Designing a nanobody against a bacterial plasmid stabilization system protein

A phenylalanine projecting from a helix is the landmark of this site on the target, a bacterial plasmid stabilization system protein. Arginines and alanines share its helix, and beside it lie strands and loops that mix hydrophobic and charged side chains.

Target sequence: MLPLSLSRAAVRFLDTLPPRQFRQVARRIIMLMADPRPADAERLRGYEYSRVTVGEYRVIFDIRDDVLCVVAIGERNDDEVYRRLMRR

Starting nanobody: QVQLVETGGGLVQAGGSLRLSCAASGSISKIRTMGWFRQAPGKEREFVATISRSGGDTYYADSVKGRFTISRDNGKNMVYLQMHSLKPEDTAIYYCAASHYAVIGPRELFSYWGQGTQVTVSS

Folding the sequences together gives this model.
């Protein structure tokens, strides 16, 4: 299980979530600590960052010096979904 | 799509001040973070400052803390960078940037960029 680093922006975003959504996203992050390369993770094109989708949210992370680094969290948006489909 | 337009760049003597402005338009309702990056000749584009959609969370590069202040006017979709105590090493093209994520500084996570405004600080 990797140690976790959360950016302050990610912490602030989590603080805005209602309890159910907070638990859903936090649980997914804990699962990433145990399995940092899950089958549903997508590598962002041209970068070392990976992305997982959790309900209506996305968690952006990388692995640096054997630490799981969560660098950004946000909501899904239609433009990102459309761009992913167009890449295929 | 989102359009970002910077204004306020120019030439200033060391120790002086400038205020940069960024007007955002287009599909801005899902933008969570806006901010400023800069690029000096021969260097990579670097994080300067970012601010959350609410304006309640601000983040700064160590090199500008205490000298620069980022702020926003949500009614006008404007983000500002107030620069004080300018130094020659602040000379760069300053870019406004926007992201759908709650994020601090990785430039790769910013999807929208302005054309840039030149800031030149003379000795």
């Amino acid at each position: 299980m990797l140690p976790l680093s959360l950016s302050r922006a990610a912490v602030r975003f989590l603080d805005t979530l209602p309890p159910r959504q907070f638990r859903q996203v936090a649980r997914r992050i804990i699962m990433l600590m145990a399995d940092p390369r899950p089958a549903d993770a997508e590598r962002l094109r041209g970068y070392e960052y990976s992305r997982v989708t959790v309900g209506e949210y996305r968690v952006i992370f990388d692995i640096r010096d054997d630490v799981l680094c969560v660098v950004a969290i946000g909501e899904r948006n239609d433009d990102e979904v459309y761009r992913r489909l167009m890449r295929r | 799509q989102v359009q970002l337009v910077e204004t306020g760049g120019g030439l200033v003597q060391a120790g002086g001040s400038l205020r940069l402005s960024c007007a955002a338009s287009g599909s801005i309702s899902k933008i969570r973070t806006m901010g400023w990056f800069r690029q000096a000749p021969g260097k990579e584009r670097e994080f300067v400052a970012t601010i959350s959609r609410s304006g309640g969370d601000t983040y700064y590069a160590d090199s500008v803390k205490g000298r620069f202040t980022i702020s926003r006017d949500n009614g006008k979709n404007m983000v500002y960078l107030q620069m004080h105590s300018l130094k020659p090493e602040d000379t760069a093209i300053y870019y406004c940037a926007a992201s759908h994520y709650a994020v601090i500084g990785p430039r790769e996570l910013f999807s929208y960029w302005g054309q840039g405004t030149q800031v030149t600080v003379s000795s």

The nanobody's first two binding loops, CDR1 and CDR2, meet the helix carrying that phenylalanine, target F13. CDR3 reaches from the helix across the target's strands at I60 and A72 to G74, and on to loop residues Y49 and N77. All the structures here are computed predictions, and every outcome comes from scoring their interfaces, with nothing measured. Each mutant is compared with its parent, the best design so far, and substitutions are always in the nanobody.

Mutant 1. R32V, Y59V, I104W and L109S span all three loops. In the parent, R32 lies against target F13 and forms a salt bridge with E75, Y59 touches target R8 and A9, I104 also meets A9, and L109 rests on target I60. The mutant is far inferior by the score. It has no reliable pose, so the cause is uncertain, though shrinking three contact residues while enlarging another could spoil the fit.

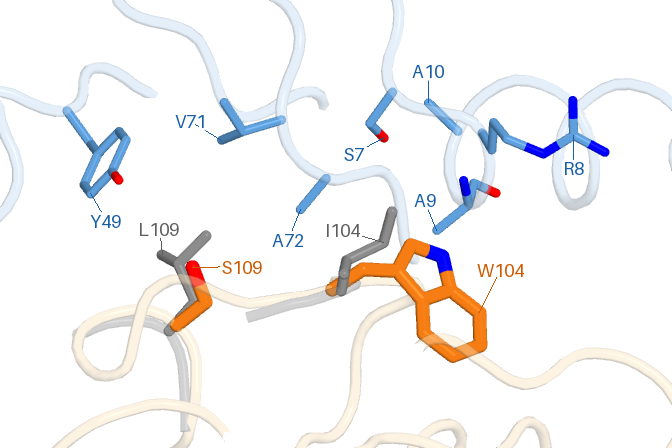
I104W and L109S are laid onto the parent's pose, with old side chains gray, new ones orange, and target residues, including A9, Y49 and A72, blue. In every panel, a dashed line is a polar contact in that particular model; a bond that most other predictions lack is treated as absent in the text.

Mutant 2. Y101F and I104T both fall in CDR3. Y101 covers target I60, A72, I73 and G74 and hydrogen-bonds to E80, while I104 contacts target A9. The pair is predicted to impair binding severely, and the nanobody cannot be placed with confidence. Phenylalanine lacks the tyrosine hydroxyl, and threonine offers less hydrophobic surface than isoleucine; either loss may matter.

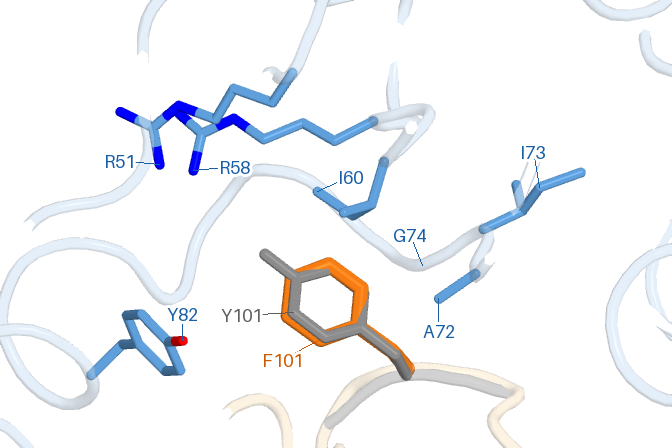
Y101F is shown with target I60, A72, I73 and G74.

Mutant 3. D57E lengthens the CDR2 acid that forms a salt bridge with target R12, and Y101D replaces the ring lying over the target's strands. By the score, this mutant is greatly inferior. No trustworthy complex emerges. Burying a charge against nonpolar surface is costly, which makes Y101D a plausible cause, although D57E may contribute.

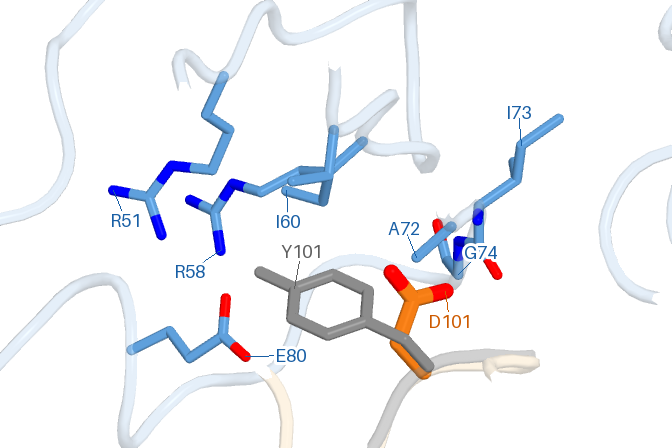
Y101D is overlaid on the parent's pose near target I60, A72 and E80.

Mutant 4. R32F and Y59W put new rings where R32 meets target F13 and E75, and where Y59 meets target R8 and A9. Together they are predicted to impair binding. Both rings keep the helix contacts, and nanobody H100 gains one with target E80, but the E75 salt bridge disappears. Phenylalanine may not repay that loss, or tryptophan may be too bulky at position 59; the contacts do not settle it.

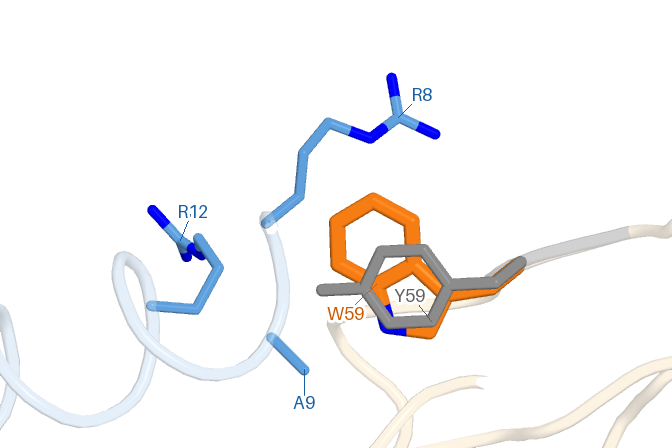
Y59W is shown beside target R8, A9 and R12.

Mutant 5. Y59D and Y101N exchange two tyrosines for short polar residues, one at target R8 and A9, the other over the target's strands. The result is far inferior by the score, with no dependable binding position. Neither replacement has a ring's broad face, so lost packing is a reasonable guess.

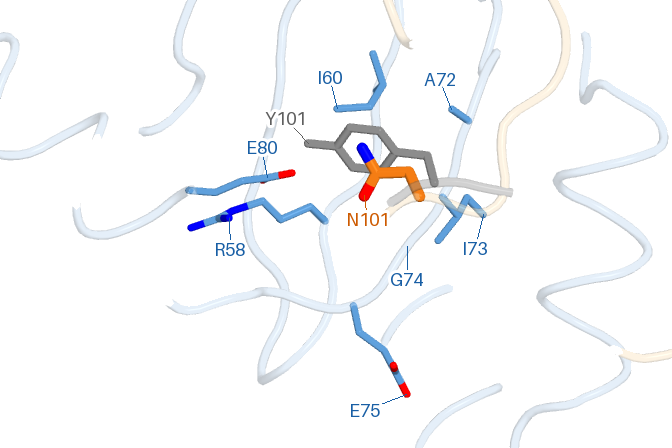
Y101N is laid onto the parent's pose among target I60, A72, I73 and G74.

Mutant 6. R32H, D57E, Y101H and A102W alter the partners of target E75 and R12, the tyrosine on the strands, and an alanine that touches target F13. That alanine's backbone also hydrogen-bonds to the backbone of target I73. Binding is predicted to be heavily impaired. The pose is unresolved, but where two backbones approach so closely, tryptophan may have no room.

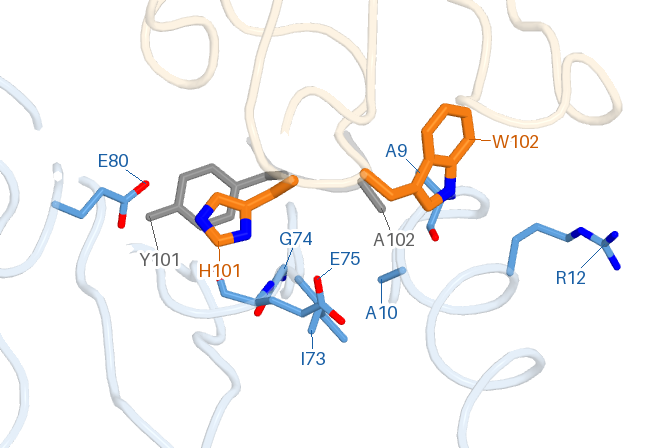
Y101H and A102W are overlaid on the parent's pose near target A9, R12, I73 and G74.

Mutant 7. I28T and R32Y both lie in CDR1, where I28 has no consistent target contact and R32 engages target F13 and E75. This mutant is superior by the score and becomes the parent, carrying both substitutions forward. Y32 stays against F13 without the salt bridge, and T28 still has no regular partner. Ring-to-ring packing may explain the gain, although T28 could act indirectly. If the ring helps, mutant 4 may have suffered from Y59W or from lacking a polar group on ring 32.

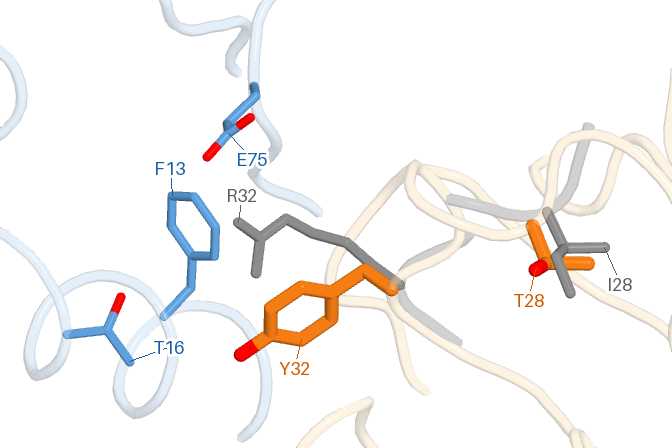
R32Y and I28T are shown with target F13, T16 and E75.

Mutant 8. D57M removes the charge paired with target R12, and Y101F takes the hydroxyl off the ring covering target I60 and A72 to G74. These substitutions are predicted to impair binding sharply, and no convincing pose is found. The lost salt bridge is one suspect. Y101 has no hydrogen bond to target E80 in this parent, so that bond cannot explain both Y101F results.

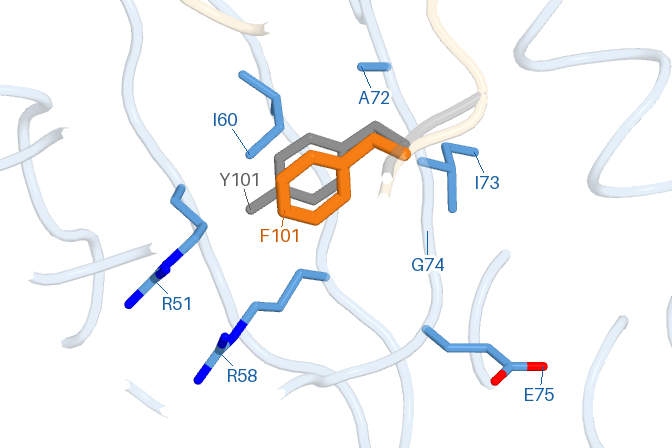
Y101F is placed on the parent's pose beside target R58, I60, A72 and G74.

Mutant 9. Y32H and Y101N change the rings on target F13 and the strands, while S111F and Y112F change residues that only graze target V81. The score rates the combination far inferior. Its placement is uncertain, but extra hydrophobicity at the rim probably cannot offset smaller, more polar residues at the center.

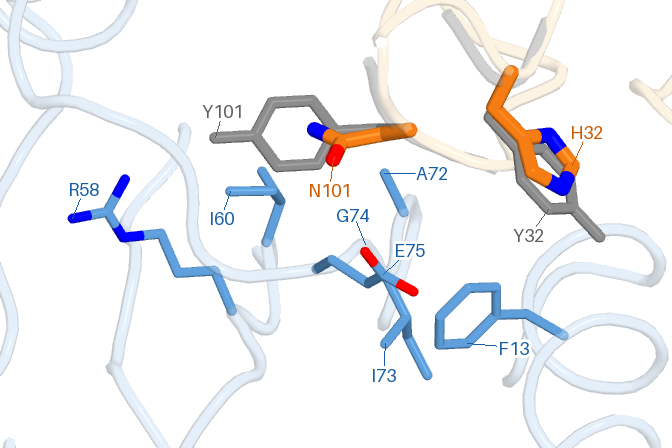
Y101N and Y32H are overlaid on the parent's pose with target F13, I60 and I73.

Mutant 10. H100D and L109M replace a histidine that hydrogen-bonds to target N77 and a leucine resting on target I60. The mutant is inferior by the score. D100 keeps the hydrogen bond and M109 reaches target Y49, I60 and A72, yet nanobody P106 loses its contact with Y49. Methionine may be displacing a neighbor, or the new charge may be unfavorable. A residue can gain contacts without the interface benefiting.

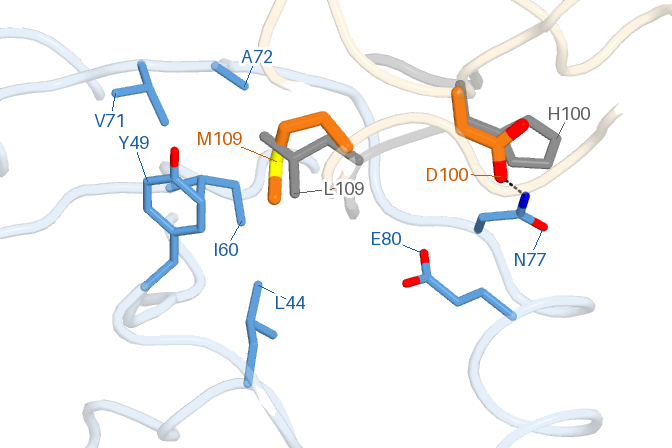
L109M and H100D are shown with target Y49, I60, A72 and N77.

Mutant 11. Y59V, I104P, P106Y and Y112W come together. In this parent, Y59 touches target R8 and A9 and hydrogen-bonds to the A9 backbone. I104 also meets A9, P106 lies against target Y49, and Y112 brushes target V81. A large impairment of binding is predicted, without a reliable pose. Valine cannot supply the tyrosine's hydrogen bond, and because proline restricts the backbone, relocating it may reshape CDR3.

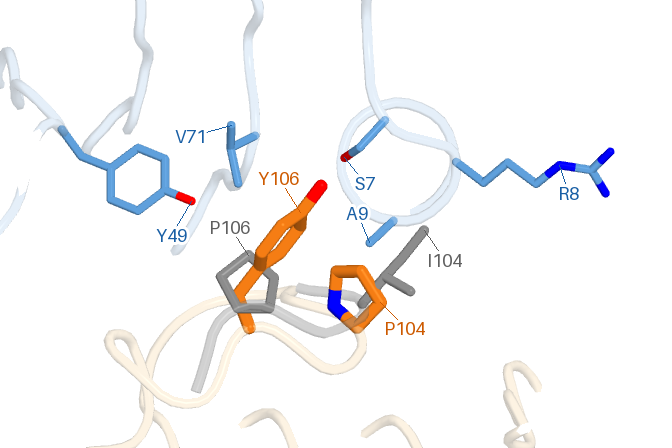
P106Y and I104P are shown near target A9, Y49 and V71.

Mutant 12. D57E and Y59F are conservative substitutions in CDR2, where D57 pairs with target R12 and Y59 contacts target R8 and A9. The mutant proves far inferior by the score. E57 retains the salt bridge and F59 the packing, but the hydrogen bond to the A9 backbone is gone. This points to the tyrosine hydroxyl, although the longer acid could also strain the fit.

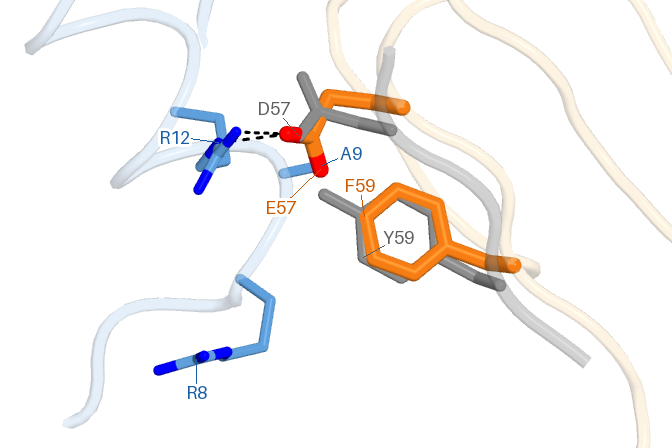
Y59F and D57E are shown against target R8, A9 and R12.

Mutant 13. Y59W, Y101M, P106M and E108Y stretch across the site. The two tyrosines sit on the target's helix and strands, P106 touches target Y49, and E108 touches target Y47 and Y49. The set is predicted to impair binding greatly. With no credible pose, the cause stays open, though losing both tyrosines seems a likely part of it.

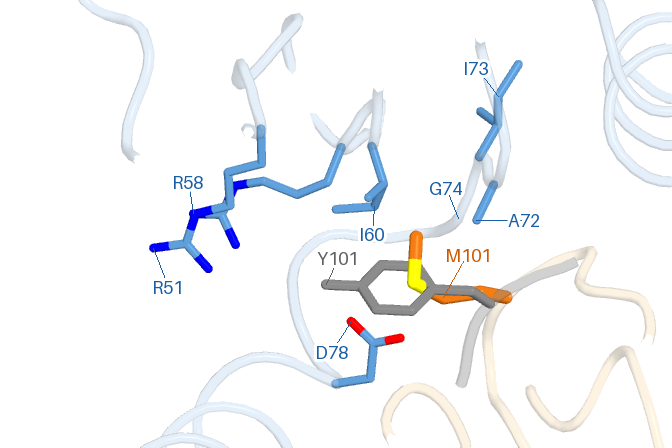
Y101M is shown among target I60, A72, I73 and G74.

Mutant 14. H100M and L109I revisit the hydrogen bond to target N77 and the contact with target I60. By the score, the result is much inferior, and the complex cannot be modelled confidently. Methionine is a poor hydrogen-bonding partner, and isoleucine branches closer to the backbone than leucine, so either polarity or shape could be responsible.

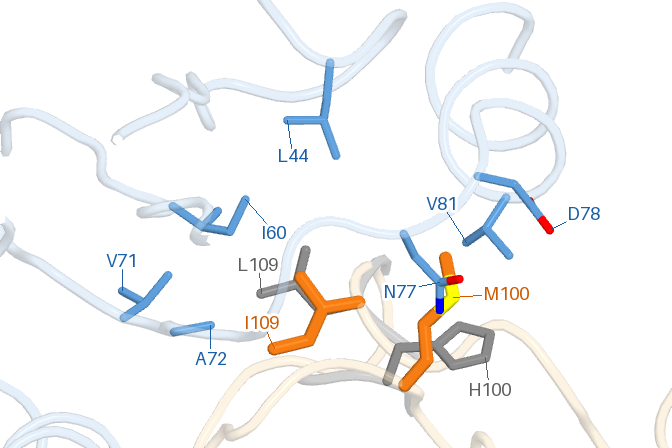
L109I and H100M are laid onto the parent's pose near target I60, A72 and N77.

Mutant 15. K30F, Y32W, P106I and E108L make CDR1 and CDR3 more hydrophobic. K30 only skims target N77, Y32 rests on target F13, P106 meets target Y49, and E108 meets target Y47 and Y49. The mutant is predicted to improve binding, and all four substitutions pass to the new parent. W32 covers target F13 and T16, I106 spans target Y49 and V71, and L108 shifts to target L44. F30 has no lasting contact, and nanobody I104 leaves target A9. Better nonpolar packing at both ends of the site probably helps, though no substitution can be credited alone.

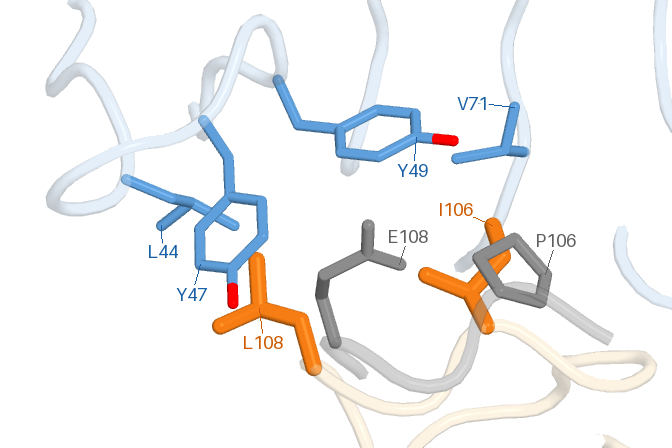
E108L and P106I are shown with target L44, Y47, Y49 and V71.

Mutant 16. A102R and L109F enlarge two CDR3 residues. A102 now sits against target A9 and F13, still bonded to the I73 backbone, and L109 contacts target I60. This pair is far inferior by the score and yields no secure pose. Crowding is plausible at either position, and would agree with the mutant containing A102W.

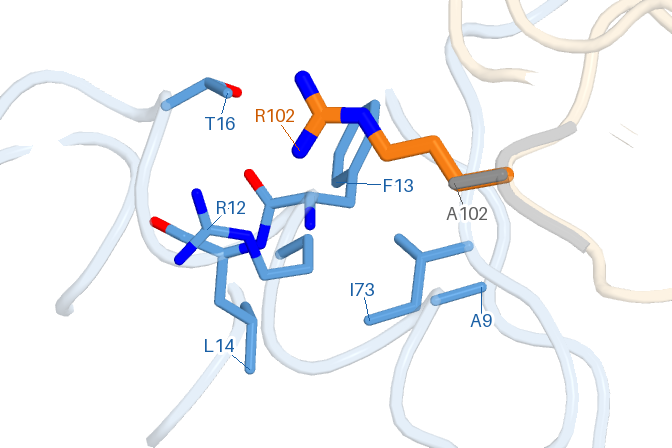
A102R is overlaid on the parent's pose beside target A9, F13 and I73.

Mutant 17. D57R, Y59D, I106P and Y112T alter CDR2 and CDR3. D57 pairs with target R12, Y59 contacts target R8 and A9, I106 touches target Y49 and V71, and Y112 just reaches target D79. Binding is predicted to be severely impaired. The pose is uncertain, but R57 would probably repel R12, while the substitutions at 59 and 106 would give up packing.

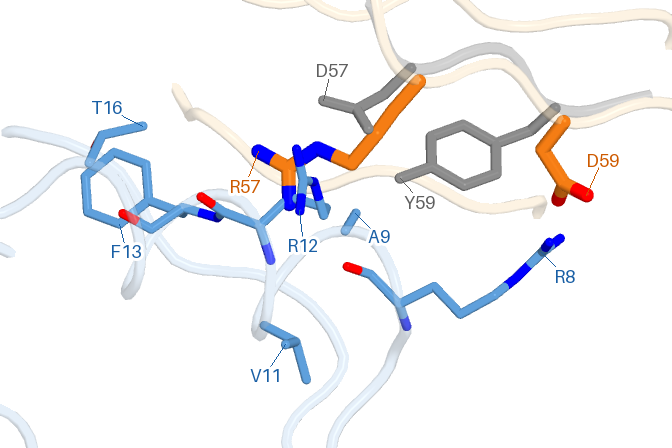
D57R and Y59D are placed on the parent's pose near target R8, A9 and R12.

The best design overall is mutant 15, which is superior to the starting nanobody by the score and has a confidently predicted interface. Relative to the start, it carries I28T, K30F, R32W, P106I and E108L.

Final nanobody: QVQLVETGGGLVQAGGSLRLSCAASGSTSFIWTMGWFRQAPGKEREFVATISRSGGDTYYADSVKGRFTISRDNGKNMVYLQMHSLKPEDTAIYYCAASHYAVIGIRLLFSYWGQGTQVTVSS

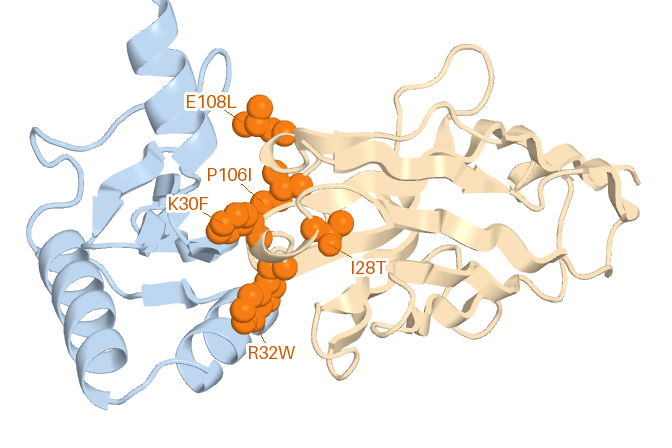
The whole final complex is shown with the target pale blue, the nanobody pale orange, and side chains that differ from the start as orange spheres.

Since every mutant combines substitutions, preferences at single positions remain inferences. Along the target's helix, the predictions favor tyrosine or tryptophan at nanobody position 32 against F13, aspartate at 57 opposite R12, and tyrosine at 59, whose hydroxyl can reach the A9 backbone. The salt bridge to target E75 appears dispensable.

In CDR3, they favor keeping Y101 over the target's strands, a small A102 where the backbone pairs with target I73, and L109 on target I60. H100 stays beside target N77, and V103, never varied, sits on target A72. Toward the edge, they favor aliphatic side chains at 106 and 108, facing target Y49, V71 and L44. The changes to avoid, on these predictions, are replacing Y59 or Y101, altering the length or charge of D57, putting bulk at 102, and exchanging H100 or L109, even for residues of similar size.